The target was a penicillin-binding protein from Deinococcus.

Target sequence: MKCPSGGLALGLLLMASPALAVPRLGEALPPHPWQTQRAPLELVVVYSHDCGDLGALWKDVLQAGVPVRAVNAEGVTAPAPGGVNVWRGEDATRFSRELRVRVYPSILLVREGRILSLWEGTIDLKALRELL

Starting binder sequence: PPLPDVVRLYVEDLEVEAERDDDDDPPGSYYLRIRNRETGSSQYMLIEEADLIEIIEAFYSDRMDAEDFRRYIYRQFYRNNREEIRADRRAQQ

Predicted starting complex, target first:
């Protein structure tokens, strides 16, 4: 469902598309369960049940030295490392849709509840470490 | 002279695309995508027009490989935010 991008029949858009609805850079995160416990800087990982082996991604984001918020964007349970609290359910799916996440995994760098940067698909590990 | 609405730069497997944020308040920001064509991985950030101008000038004058160009872009992106981001990291341990 989420993996076949061609299934939505993207059709030719005649208007200049702004990176095709780039996730809401600069905007506040949608409602989320850690709002009262937000860190000044955090990583939000939005993923699905069929992202393949994300072990290397998890290892790198968990070693970044900032809190990691895991969001399962679908109703099907998807694995995460032990000790990672995963938000899932209808509200987590809505959060992913409001962010306009189109590619799993997506990793958000969030400062003060606002989205500074985002990686889609395969993360560039060197780029992540250089931002932090 | 004002920059075009869309700018595309290529170095090796790195594609850098900048698109003007017309809804910007204040105006002068671009959505910037850094894409690795080999892996399909993309990163997005907002960047100010002044910083983008410097990136473009460096691209044409400095003969950077993909790694050096990406690092230069990140330096421009974090120019005004670097101390705040580092302070946030220190405060969080």
């Amino acid at each position: 469902m989420k993996c076949p991008s061609g299934g939505l029949a993207l059709g030719l858009l005649l208007m200049a598309s702004p990176a095709l609805a780039v996730p809401r850079l600069g905007e506040a995160l949608p409602p989320h369960p850690w709002q009262t416990q937000r860190a000044p800087l955090e990583l939000v990982v939005v993923y699905s049940h069929d992202c393949g082996d994300l072990g290397a991604l998890w290892k790198d984001v968990l070693q970044a030295g900032v809190p990691v918020r895991a969001v399962n964007a679908e109703g099907v349970t998807a694995p995460a490392p032990g000790g990672v609290n995963v938000w899932r359910g209808e509200d987590a799916t809505r959060f992913s849709r409001e962010l306009r996440v189109r590619v799993y995994p997506s990793i958000l760098l969030v400062r003060e509840g606002r989205i500074l940067s985002l990686w889609e698909g395969t993360i560039d590990l060197k780029a992540l470490r250089e931002l932090l | 002279p004002p920059l075009p609405d869309v700018v595309r730069l290529y170095v090796e497997d790195l594609e850098v695309e900048a698109e003007r944020d017309d809804d910007d308040d204040p105006p002068g920001s671009y959505y910037l995508r850094i894409r690795n064509r080999e892996t399909g991985s993309s990163q997005y950030m907002l960047i100010e027009e002044a910083d983008l101008i410097e990136i473009i000038e460096a691209f044409y004058s400095d003969r950077m490989d993909a790694e050096d160009f990406r690092r230069y872009i990140y330096r421009q992106f974090y120019r005004n935010n670097r101390e705040e981001i580092r302070a946030d990291r220190r405060a969080q341990q």

Every structure and binding effect here is a prediction model's estimate, presumably sensible but never measured.

The first candidate, S42Y, came out behind the starting design in the prediction. Binder Ser42, on strand 4, hydrogen-bonded to target Glu120 through the two backbones. Tyrosine kept that bond, which needs no particular side chain, and its ring found no partner. The contacts did not explain the decline.

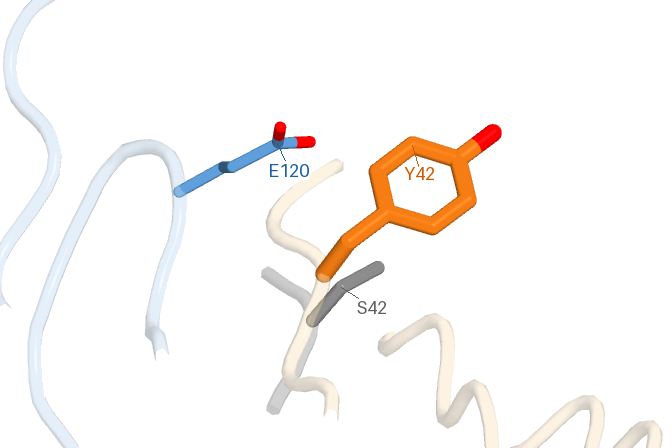
S42Y beside target Glu120, with the old side chain gray, the new one orange and target residues blue. In every panel, a dashed line is a polar contact in that particular model; the discussion ignores those that don't recur across predictions.

R70W/F77M/Y78V was a much poorer predicted binder. On binder helix 2, Trp70 lay against target Lys126, Ala127 and Glu130 but could not reproduce arginine's salt bridge to Asp124. Met77 lost phenylalanine's glancing contact with target Leu116, while Val78 still reached Leu131. Losing either the charge or the two aromatic rings may have mattered.

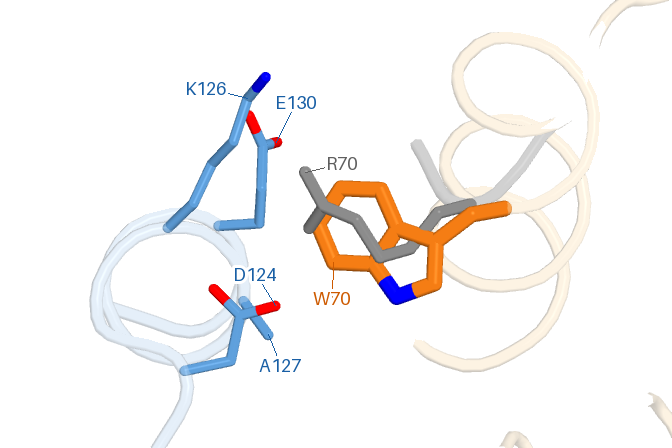
R70W with target Asp124, Lys126, Ala127 and Glu130.

N81D came out ahead in the prediction and became the parent for further swaps. Asn81, on binder helix 2, had lacked a stable partner, whereas aspartate formed a salt bridge with target Arg111 and rested against Leu116. The two side chains are nearly the same size, so the added negative charge was the likely benefit.

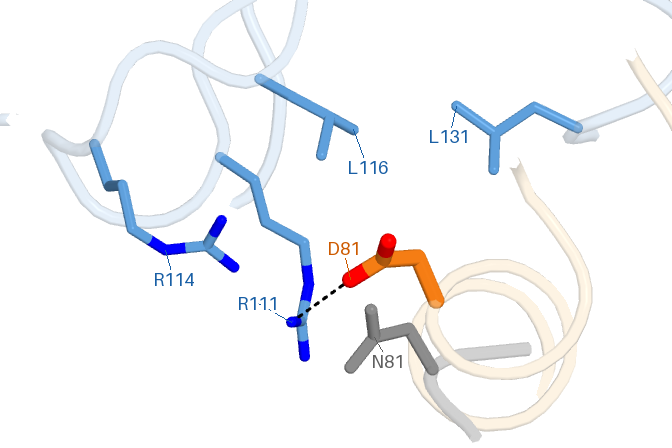
N81D with target Arg111, Arg114, Leu116 and Leu131.

P26Y/Y31N/D81N fell far behind the parent in the prediction. Restoring binder Asn81 removed its bridge to target Arg111, probably part of the cost. On binder strand 3, Tyr31 had grazed target Leu25, and Asn31 met Leu20 instead. The binder's loop residue 26 stayed unengaged, the docking shifted, and its Glu67 lost a bridge to target Lys126.

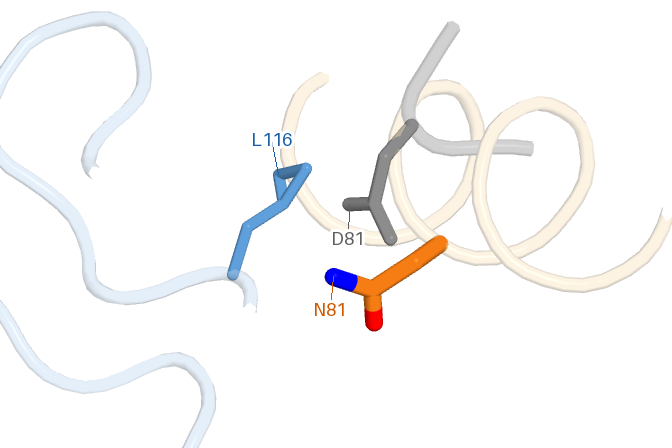
D81N near target Leu116, with the old binder laid onto the new pose.

P26H/Y74V was expected to help, and both swaps were kept. Binder Tyr74, on helix 2, had hydrogen-bonded to target Asp124 and leaned on Ala127; the smaller valine sat against Ala127 and Glu130. Binder Glu19 and Ser41 gained hydrogen bonds to the target backbone at Leu20 and Thr122, respectively. Valine may have let the binder settle better, though His26, which had no lasting target contact, could have contributed indirectly.

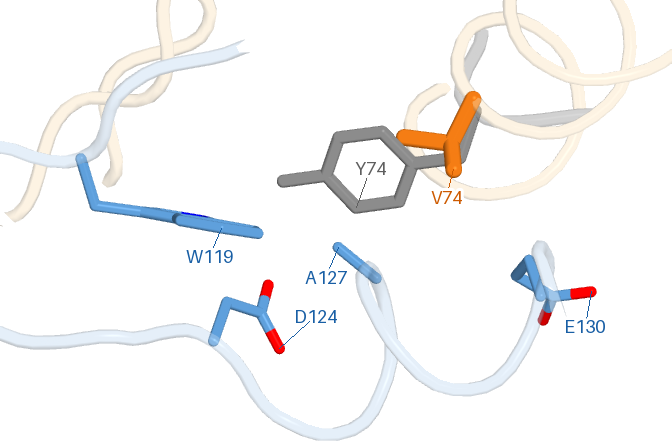
Y74V with target Trp119, Asp124, Ala127 and Glu130.

Q92V left the prediction essentially unchanged and was not kept. Binder Gln92, at the end of helix 2, only skimmed target Pro40, and valine had no persistent contact, so little seemed to be at stake.

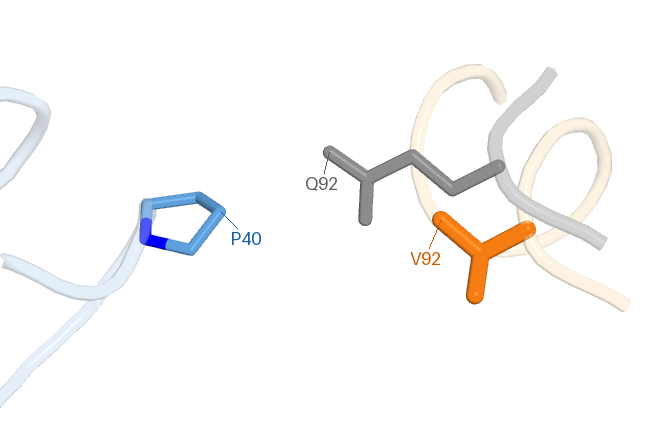
Q92V near target Pro40.

M45V was expected to hurt badly. Met45, on binder strand 4, had brushed target Leu25 and Ser117, and valine brushed only Leu25. Elsewhere, binder Glu19 lost its hold on target Leu20. Such light direct contacts hardly explained the drop; methionine may have supported the binder's own fold.

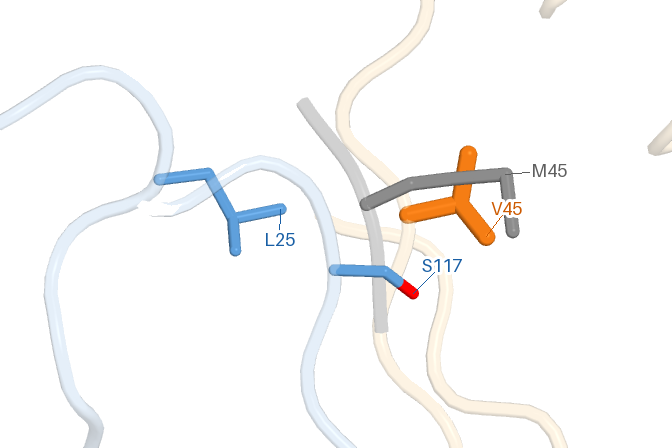
M45V with target Leu25 and Ser117.

The prediction put Q43E/D81E/R82Q far behind the parent. On binder strand 4, Glu43 traded glutamine's hydrogen bond to target Ser117 for one to Trp119, but brought a potentially repulsive negative charge near Asp124. On helix 2, Glu81 retained the bridge to target Arg111, while Gln82 lost arginine's packing against target Leu131. No swap could be blamed alone.

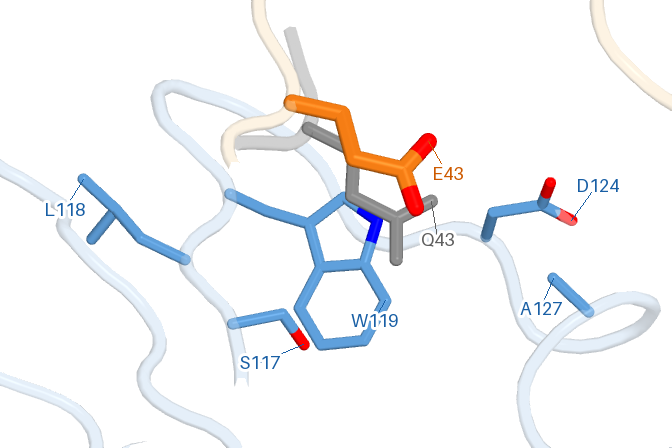
Q43E with target Ser117, Trp119 and Asp124.

Y31N/S41D made a much poorer predicted binder. In this parent, binder Tyr31 spread across target Leu20, Ala21 and Leu25, a nonpolar patch where the small, polar asparagine reached only Leu20. On strand 4, Asp41 touched target Thr122 without serine's hydrogen bond. Losing the ring was a plausible cause, although the swaps were not separated.

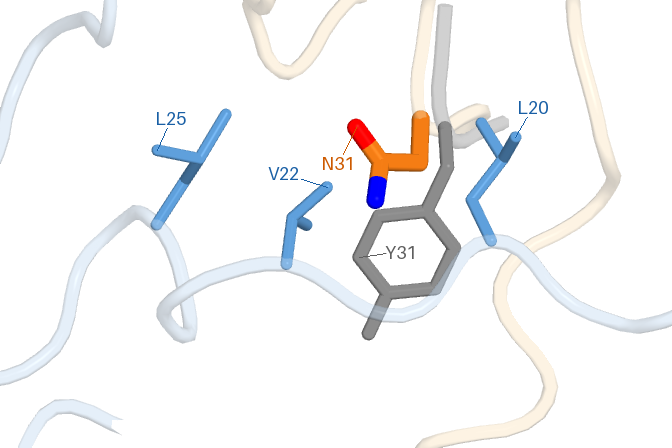
Y31N near target Leu20, Val22 and Leu25, with the old binder laid onto the new pose.

E17L/E84W also came out far behind in the prediction. Trp84, on binder helix 2, still lay against target Arg111 but lacked glutamate's salt bridge, suggesting that bulk could not substitute for charge. On strand 2, the swap at 17 moved a faint contact from target Leu20 to Ala19, and binder Glu19 lost its hydrogen bond to the target backbone.

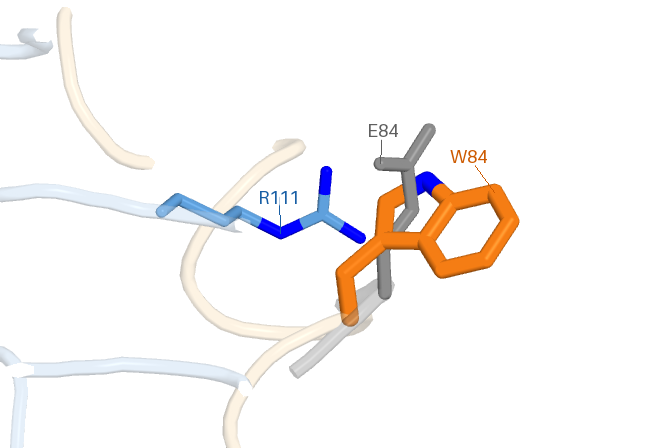
E84W beside target Arg111.

Q92K finished about level with the parent in the prediction and was set aside. Like valine, lysine gave up the marginal contact with target Pro40 and found no replacement, again suggesting a tolerant helix end.

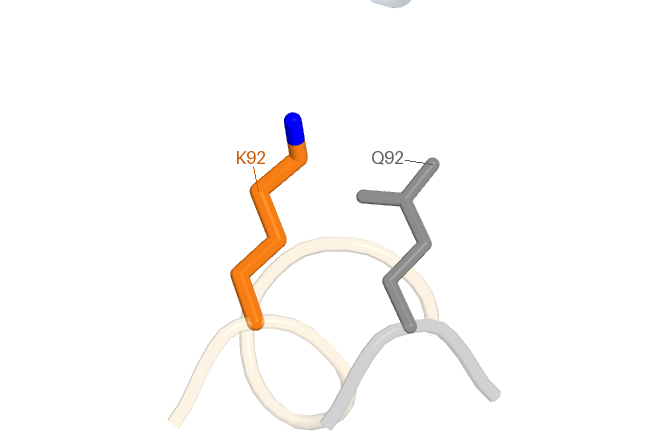
Q92K, with the old binder laid onto the new pose and no target residue close enough to draw.

A18R/Y31W/L46A was expected to hurt greatly. Binder Trp31 left tyrosine's patch for target Val22 and Arg24, and the binder sat differently. Arg18, on strand 2, lost alanine's slight touch on target Leu20, while Ala46, on strand 4, grazed target Leu25 as leucine had. The larger ring may have helped displace this edge of the interface.

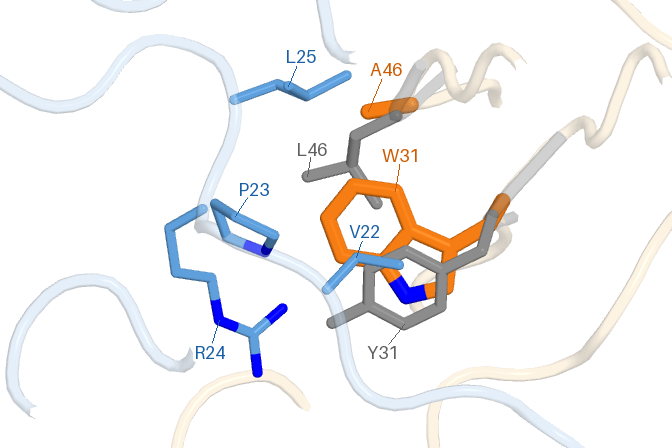
Y31W/L46A near target Val22, Pro23, Arg24 and Leu25, with the old binder laid onto the new pose.

R8E was a poorer predicted binder. It reversed a charge on binder strand 1, but neither side chain consistently met the target, so the contacts offered no explanation.

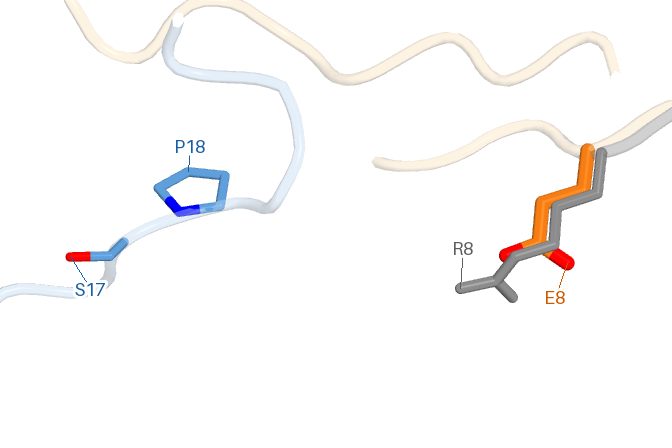
R8E near target Ser17 and Pro18.

Q43P/F77Q landed far behind in the prediction, and the binder could not be placed reliably. In the parent, Gln43 had engaged target Ser117 and Trp119, and Phe77 had covered target Leu116. Proline lacks a backbone hydrogen-bond donor and may have distorted strand 4, while glutamine would be a poor match for leucine's oily surface.

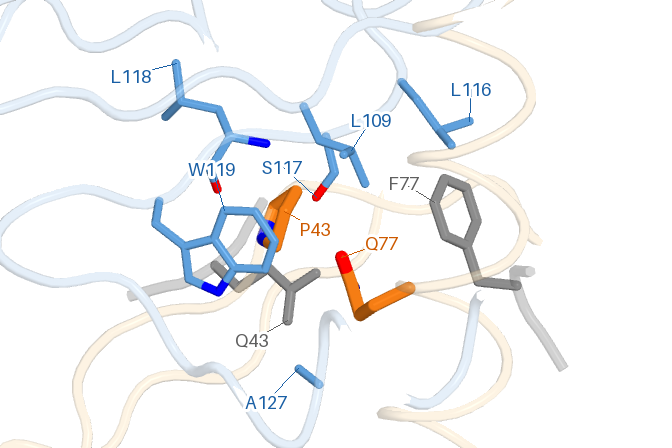
Q43P/F77Q laid onto the parent's pose, near target Leu116, Ser117 and Trp119.

R8D made no appreciable predicted difference, and the parent stayed. Binder residue 8 again had no regular target partner. Since aspartate and glutamate share a charge, charge reversal alone could not account for the R8E result.

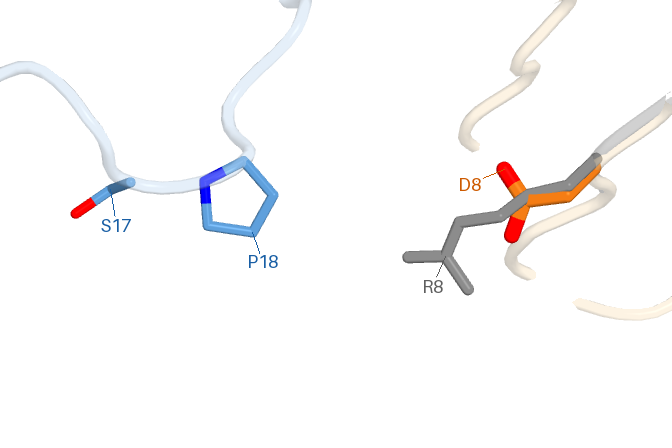
R8D near target Ser17 and Pro18.

Y31W on its own came out behind in the prediction. Tryptophan retained target Leu25 and picked up Val22, but let go of Leu20 and Ala21. Together with the asparagine candidates, this suggested that tyrosine's size and shape suited the patch better than either alternative.

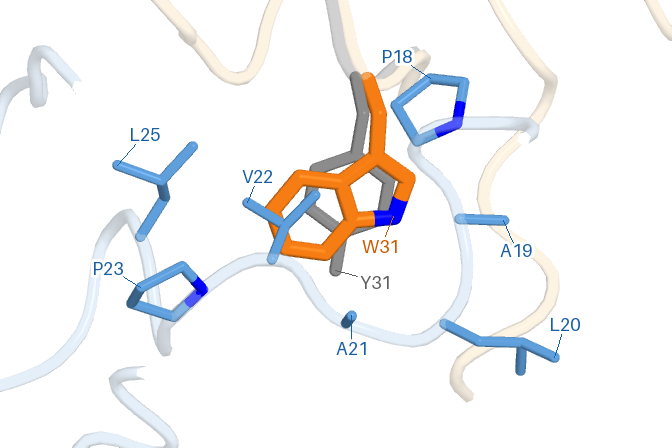
Y31W with target Leu20, Ala21, Val22 and Leu25.

R8H/L46M was a far poorer predicted binder. Binder Met46 pressed more fully against target Leu25 than leucine had, and His8 remained unengaged. Elsewhere, however, binder Tyr31, Ser41 and Arg75 lost contacts with target Leu20, Thr122 and Glu130, respectively. Those losses may have outweighed the local gain.

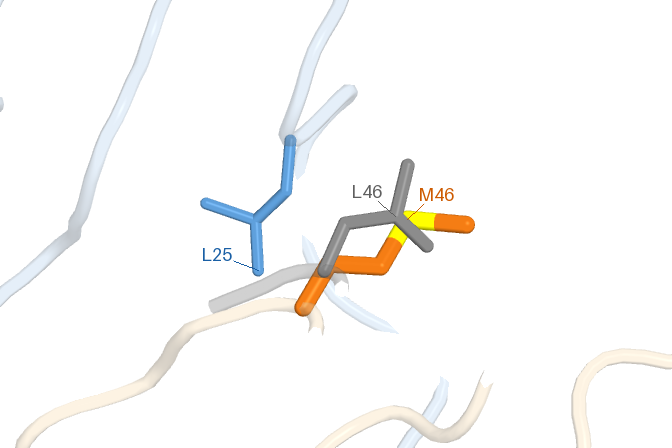
L46M beside target Leu25.

S41D/Q43H/R71D came out ahead in the prediction and became the parent. On binder helix 2, Arg71 had paired with target Glu130; Asp71 paired with Lys126 instead, leaving binder Arg75 to bridge target Glu130. On strand 4, His43 stayed against target Trp119 and Asp41 against Thr122, both without their predecessors' hydrogen bonds. Binder Tyr78 gained one to target Ser117. Better charge matching along the helix was a plausible reason, but no swap was tested alone.

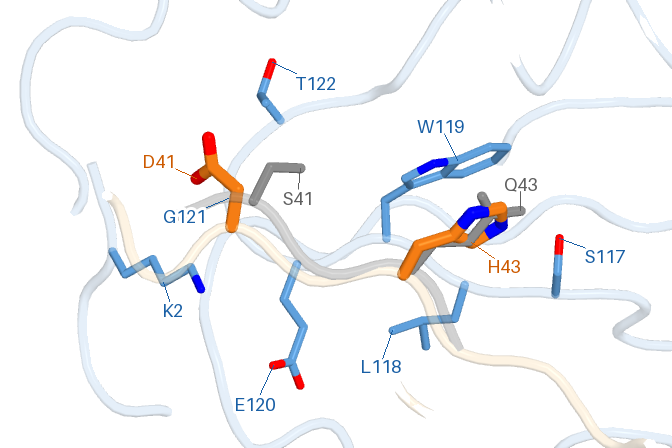
Q43H/S41D with target Lys2, Ser117, Trp119 and Thr122.

E17A/I55A/Y78K was expected to hurt severely. Binder Tyr78 had nestled among target Leu109, Leu116 and Leu131 while hydrogen-bonding to Ser117. Lysine kept only Leu131 and bonded to the backbone of target Leu132, and the binder moved. Binder Ala17 loosened the contact with target Leu20. Residue 55, on binder helix 1, had no stable target contact either way. Uncovering the leucines probably cost something, though a weakened binder core was also possible.

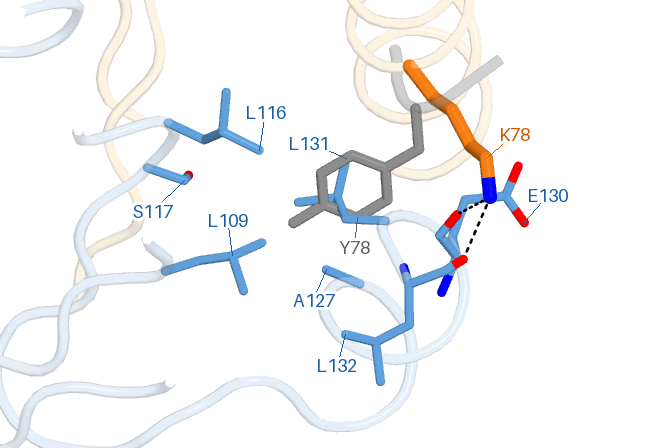
Y78K with target Leu109, Leu116, Ser117, Leu131 and Leu132.

The best design overall carried P26H/S41D/Q43H/R71D/Y74V/N81D. It was a far better predicted binder than the start, with a confidently modelled interface.

Final sequence: PPLPDVVRLYVEDLEVEAERDDDDDHPGSYYLRIRNRETGDSHYMLIEEADLIEIIEAFYSDRMDAEDFRDYIVRQFYRNDREEIRADRRAQQ

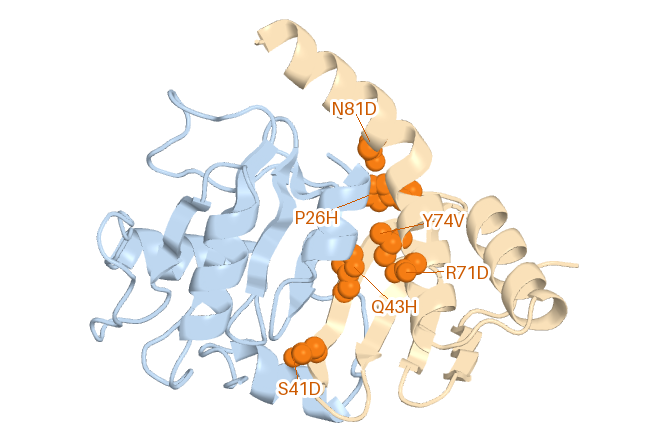
The final complex, with the target pale blue, the binder pale orange and side chains that differ from the start as orange spheres.

The predictions favored an intact binder strand 4, with Ser42 and Tyr44 paired to the backbones of target Glu120 and Leu118. Histidine or glutamine at binder position 43 suited target Trp119, and methionine was preferred to valine at binder position 45. At the target's nonpolar loop around Leu20 and Leu25, they favored binder Tyr31.

Along binder helix 2, they favored a nonpolar center flanked by matched charges. Compact Val74 faced target Ala127, while aromatic Phe77 and Tyr78 covered the target's leucine cluster. Acidic side chains at binder positions 81 and 84 met target Arg111, with Asp81 the one gain isolated by a single swap. Acids at 67 and 71 met target Lys126, and arginines at 70 and 75 met target Asp124 and Glu130.

The predictions generally went against candidates that traded salt bridges for bulk, stripped the rings from binder positions 31, 77 or 78, or put proline or glutamate at 43, although these warnings came from combined swaps. Changes at binder positions 8 and 92 offered no predicted gain.